Our target was Peptidase M15A, a bacterial protein, possibly represented here by a single domain.

Target sequence: MSVYLSPNFTLQELIVSQTAARQGLRNLPGPGERVNLERLAKTVLQPLRDHVGRPVVITSGYRSLAVNRAVGGSSGSAHMSGLAADLHIPGMSVRQVMHTIKGLQLPFDQMIDEFGSWVHVGLSTGRNRHQILNARFVNGRAHYTELKL

We began with an 88-residue minibinder: EEEEEDEEDDEEDDEEFAEILEELKRKVEEIRRRWERGGDLTKDEKLFIGAYDYFGENKFKRLAKRGVRKLSKSDRQVFRFVKRRLRR

The site included a polar patch at target S17, Q18 and T19, a helix end at V71 and G72, strand residues T59 and H88, and the aromatics F115, W118 and F137. All structures and outcomes were computed, not measured. From here on, I'll label target residues as such, and all others belong to the binder.

## Candidate 1

We start with K43->L, L47->F, Y54->E and V78->F. K43 had rested on target G72, while L47 and V78 met target F137, which Y54 grazed. With these in place, the binder was predicted to bind far worse than the starting design. No reliable pose emerged to show why.

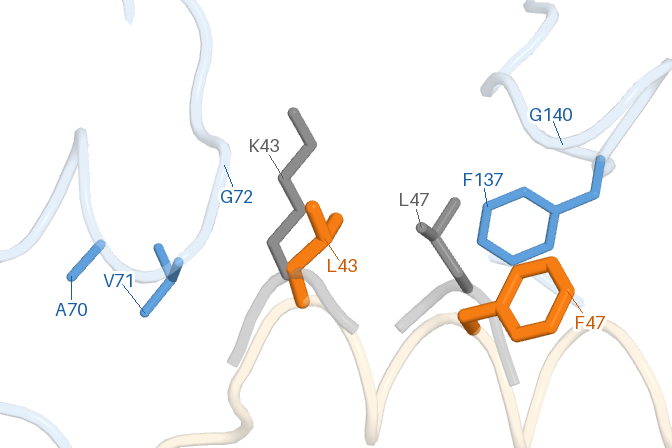
K43->L and L47->F near target G72 and F137, with old side chains gray, new ones orange and target residues blue. Each close-up shows one of several predicted models, with close polar atoms joined by dashes; the description keeps to bonds found in a majority of the models.

## Candidate 2

Next came D40->N and K43->L. Loop residue D40 had hydrogen-bonded to target S17, Q18, T19 and T59, and K43 touched target G72. Introducing the pair sharply lowered predicted binding and left the pose uncertain. Losing a charge suited to the target's hydroxyls and backbone amides may have hurt, though K43->L could share the blame.

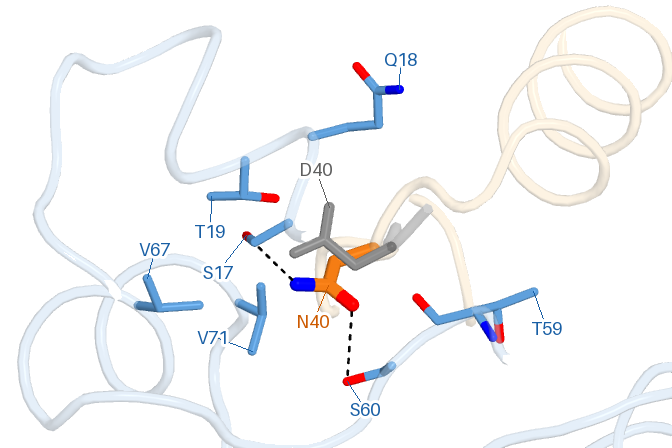
D40->N near target S17, Q18 and T19.

## Candidate 3

This candidate combined G39->S, D40->F, T42->I and G50->W. D40 had held the polar patch, while the others only brushed the target. The set is worth a look, because it badly impaired modelled binding. No dependable pose remained, perhaps because phenylalanine cannot replace a carboxylate's hydrogen bonds.

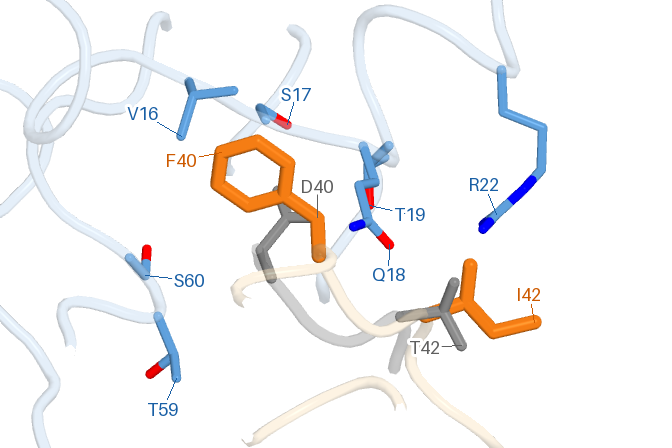
D40->F and T42->I, laid onto the earlier pose, near target S17, T19 and R22.

## Candidate 4

Here we had W35->Q, R37->D, K46->W and I49->M. W35 had leaned on target T59 and H88, R37 skimmed target V57, and K46 and I49 met target W118. This form was predicted to grip far less tightly. Its placement was uncertain, leaving the cause open.

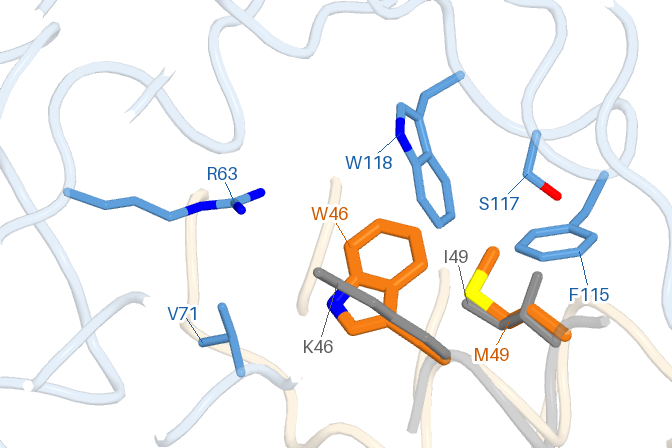
K46->W and I49->M, laid onto the earlier pose, near target V71 and W118.

## Candidate 5

Now take K46->R and F81->W. In helix 2, K46 had touched target W118 and hydrogen-bonded to target V71's backbone. In helix 4, F81 lay against target F137 and G140. With both in place, predicted binding improved, and this became the best design so far.

R46 added a bond to target G72's backbone, while W81 kept the same partners. K43 gained a backbone bond to target V71, and L47 reached target R141. Arginine's extra hydrogen-bond donors plausibly suited the exposed backbone, although the larger ring at 81 may also have helped.

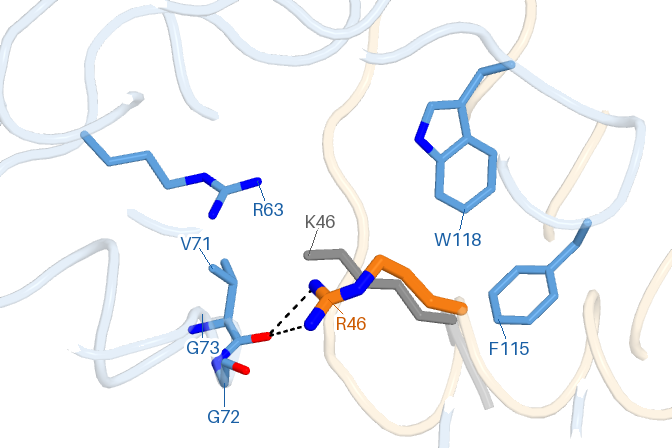
K46->R near target V71, G72 and W118.

## Candidate 6

Onto that design went L41->H and K43->R. L41 had touched target W118, and K43 met target V71 and G72. Introducing them lowered predicted binding. Those contacts survived, and R43 added a bond to target G72's backbone, so the loss had no obvious source. Perhaps polar histidine suited the tryptophan less than leucine did.

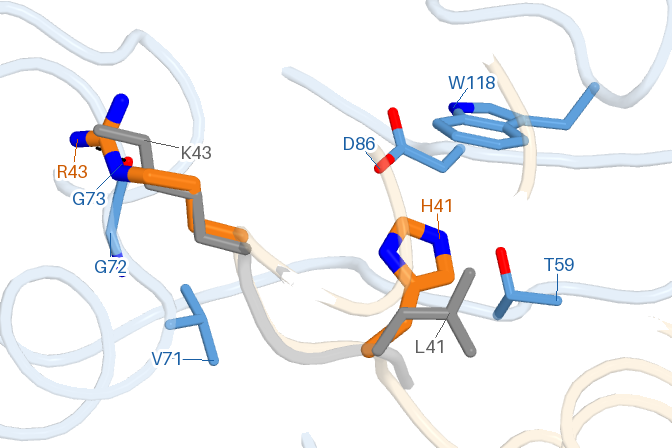
K43->R and L41->H near target G72 and W118.

## Candidate 7

Consider R46->F and V78->A. R46 had bonded to the backbone of target V71 and G72, and V78 touched target F137. The pair deserves attention, because it greatly impaired predicted binding. A78 kept its partner, and F46 nestled against target F115, W118 and A142, but the added packing apparently could not repay the lost hydrogen bonds.

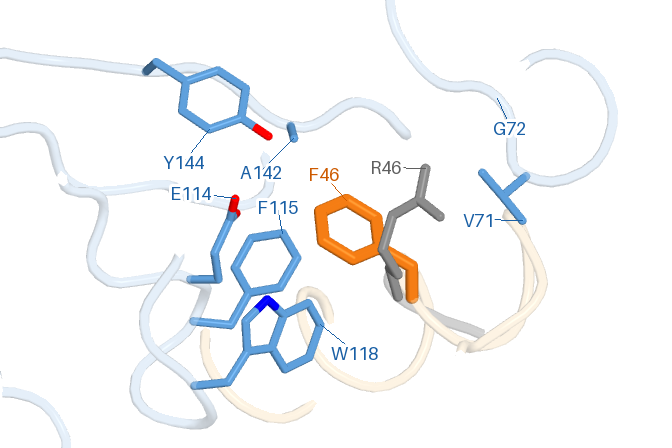
R46->F near target V71, F115 and W118.

## Candidate 8

Then came E36->R and R46->L. E36's backbone had bonded to target H88, while R46 linked target V71, G72 and W118. This form gripped far less tightly in the model. L46 settled against target E114, F115 and W118, R36 lost its bond, and I49 left target W118. Again, losing arginine's hydrogen bonds at 46 was a likely contributor.

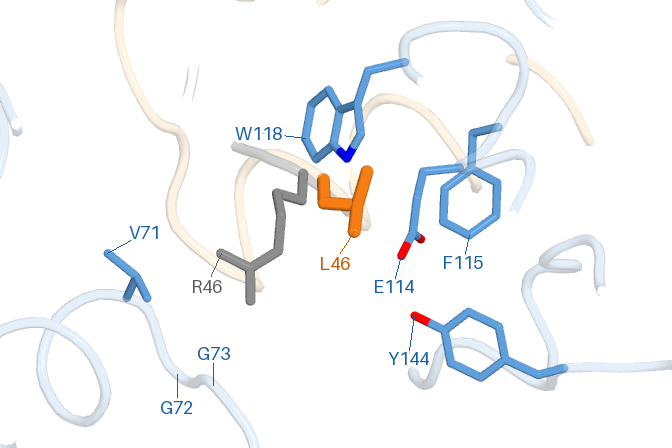
R46->L near target E114, F115 and W118.

## Candidate 9

This one paired D40->A with L47->F. D40 had bonded to the polar patch, and L47 lay against target F137, G140 and R141. With these in place, expected binding was far worse, with no trustworthy pose. Either the missing carboxylate or crowding at 47 could have been responsible.

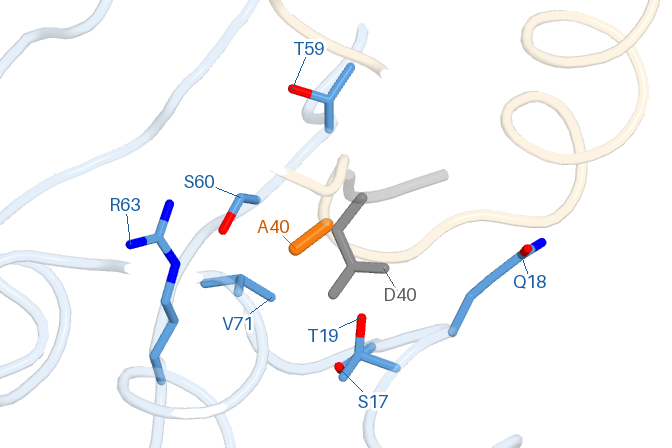
D40->A near target S17, Q18 and T19.

## Candidate 10

Next were R34->L, G38->F, G39->K and Q77->V. R34 had sat near the like charge of target R22, both glycines grazed target T59, and Q77 brushed target N139. Introducing them cut predicted binding steeply and left no clear pose. Possibly the loop needed glycine's small size or flexibility.

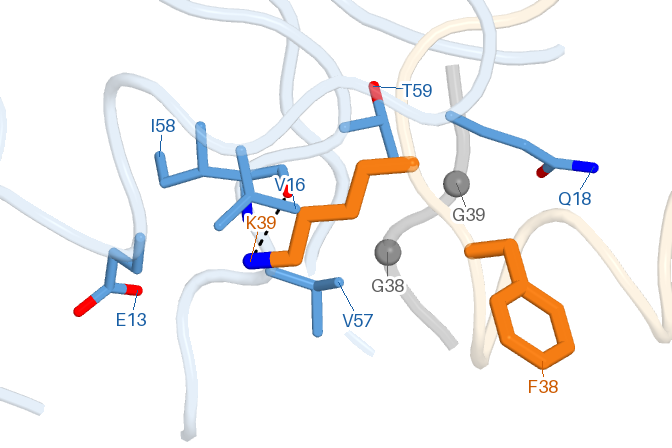
G39->K and G38->F near target Q18, V57 and T59.

## Candidate 11

D40->E and D53->E lengthened two acids, which had touched the polar patch and target F115, respectively. They merit a look, because they impaired predicted binding. E40 kept its bonds to the patch and reached target V71, and E53 stayed on target F115. However, the backbone bond to target T59 disappeared, as did R32's bond to target S117, which may explain the decline.

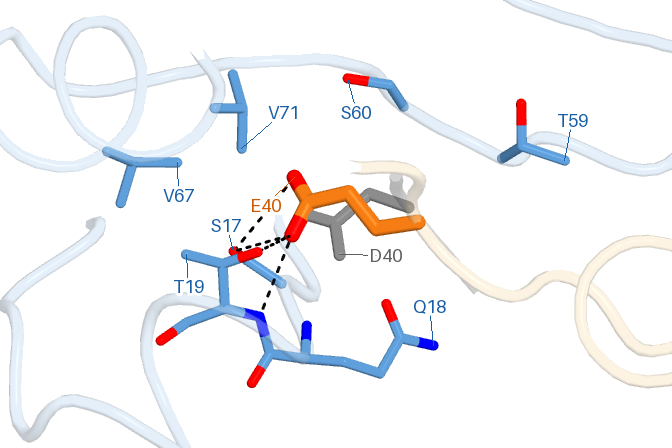
D40->E near target S17, T19 and V71.

## Candidate 12

Here the substitutions were D40->K, L41->M, L47->Q and I49->T. D40 had held the polar patch, L41 and I49 met target W118, and L47 met target F137. This form's predicted grip was far weaker, and its pose unresolved. Reversing the charge while making hydrophobic contacts polar probably strained several regions at once.

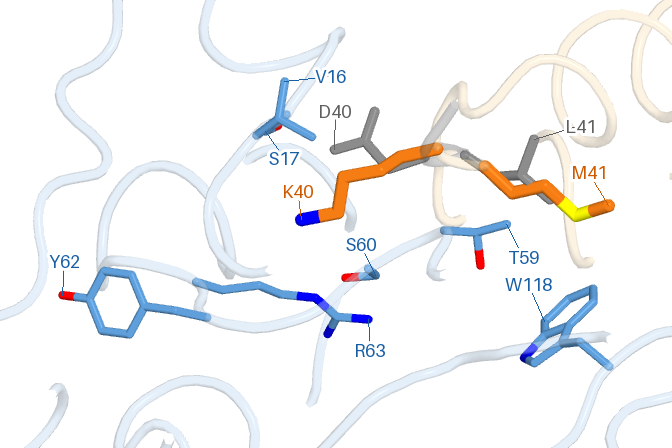
D40->K and L41->M, laid onto the earlier pose, near target S17 and W118.

## Candidate 13

Take E36->T and A51->F. E36's backbone had bonded to target H88, and A51 sat against target F137. With both in place, modelled binding was far worse. No convincing pose appeared, and I suspect phenylalanine was too large for alanine's space.

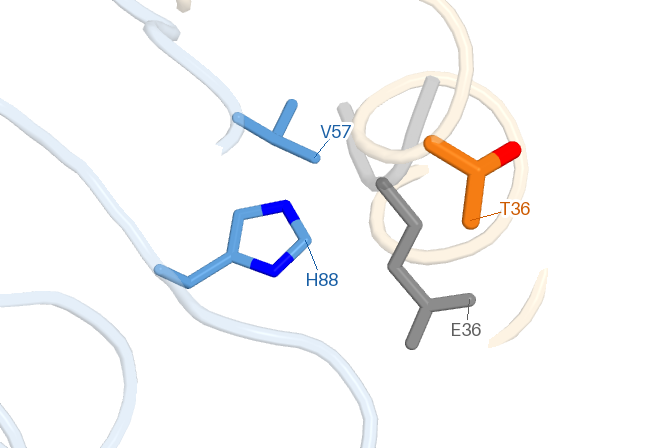
E36->T near target V57 and H88.

## Candidate 14

This candidate carried W35->L, D40->E, T42->I and K59->Y. W35 had covered target T59, H88, S117 and W118, and D40 held the polar patch. T42 grazed target V71, and K59 had no steady partner. Introducing the set raised predicted binding, so all four joined R46 and W81 in the best design so far.

L35 kept most of the packing and bonded to target H88 through its own backbone. E40 still held the patch, both E40 and I42 pressed against target V71, and Y59 made no lasting contact. R34 no longer sat near target R22, though R32 lost its bond to target S117. Better hydrophobic cover of target V71 may have helped, but D40->E had also appeared in a losing pair, and no substitution was isolated.

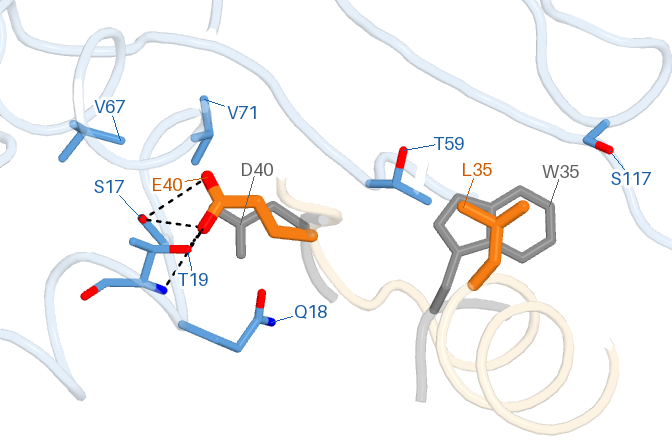
D40->E and W35->L near target S17, T59 and V71.

## Candidate 15

That design then received K43->V, L47->H, G50->L and V78->I. K43 had met target V71 and G72, while L47, V78 and, faintly, G50 touched target F137. The combination is instructive, because it severely impaired predicted binding. Without a reliable pose, crowding around target F137 remained only a guess.

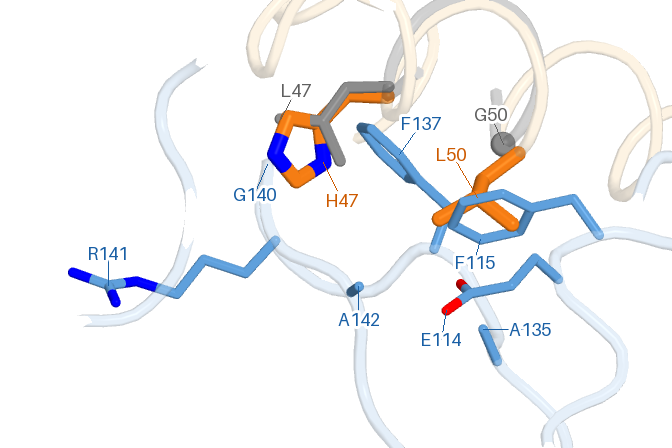
L47->H and G50->L, laid onto the earlier pose, near target F115 and F137.

## Candidate 16

Now consider G39->K and Y54->V. G39 had skimmed target Q18 and T59, and Y54 grazed target F137. This form was predicted to grip less tightly. K39 and V54 made closer contact with target Q18 and F137, respectively, but D53 left target F115 and R34 again approached target R22. Those shifts may have outweighed the gains.

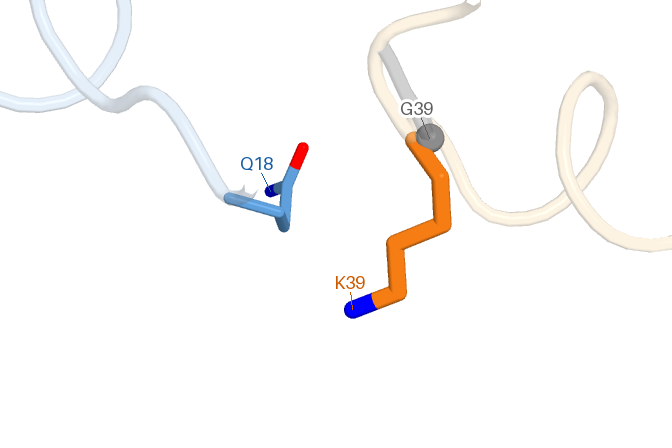
G39->K near target Q18.

## Candidate 17

Here E36->R accompanied Y54->V. E36 had lightly touched target V57 and H88, as Y54 had target F137. With these in place, predicted binding was worse. R36 remained peripheral, V54 settled on target F137, and D53 again left target F115. That repetition pointed toward Y54->V without proving it responsible.

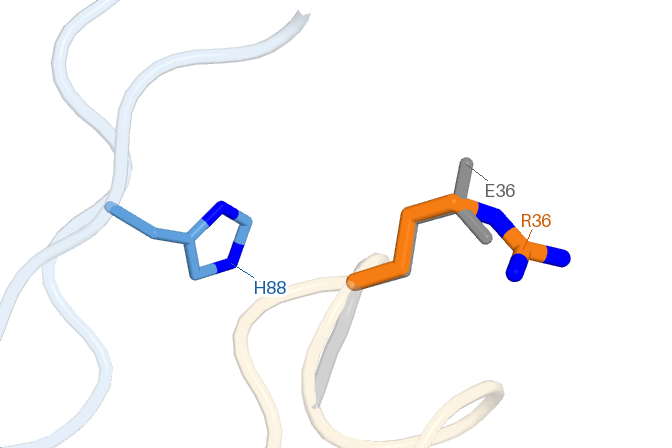
E36->R near target H88.

## Candidate 18

This set comprised G38->L, L47->D, D53->L and W81->Y. G38 had brushed the strand around target T59, D53 touched target F115, and L47 and W81 met target F137 and G140. Introducing it greatly lowered predicted binding and left the pose undetermined. A charge facing nonpolar target F137 was one plausible cause.

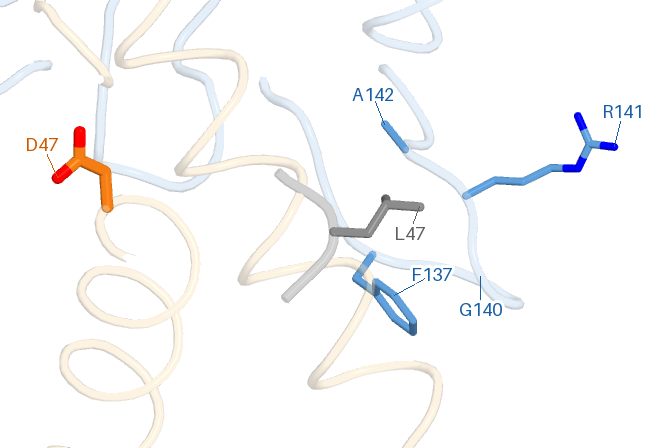
L47->D, laid onto the earlier pose, near target F137 and R141.

## What the predictions favored

The overall best was candidate 14, predicted to bind far better than the start. It carried W35->L, D40->E, T42->I, K46->R, K59->Y and F81->W.

Final sequence: EEEEEDEEDDEEDDEEFAEILEELKRKVEEIRRRLERGGELIKDERLFIGAYDYFGENYFKRLAKRGVRKLSKSDRQVFRWVKRRLRR

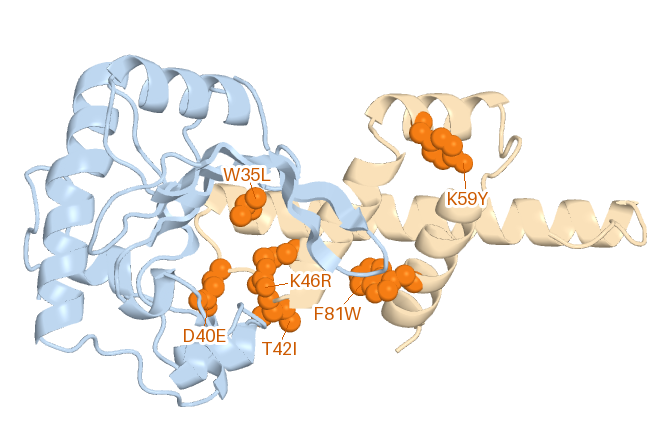
The whole final complex, with the target pale blue, the binder pale orange and side chains that differ from the start as orange spheres.

So what did this target want? Substitutions always came in groups, so these lessons are inferences. The predictions favored two polar anchors: an acid at binder position 40 for target S17 and T19, and arginine at 46 for the backbone of target V71 and G72. Around them, they favored hydrophobic packing, with L35, L41 and I49 on target W118, I42 on target V71, and L47, A51, V78 and W81 around target F137.

They disfavored candidates that removed the acid at 40, put a hydrophobic residue at 46, replaced L47 or Y54, or added bulk at G38, G39, G50 or A51. In these models, the best fit kept both anchors and left the small residues small.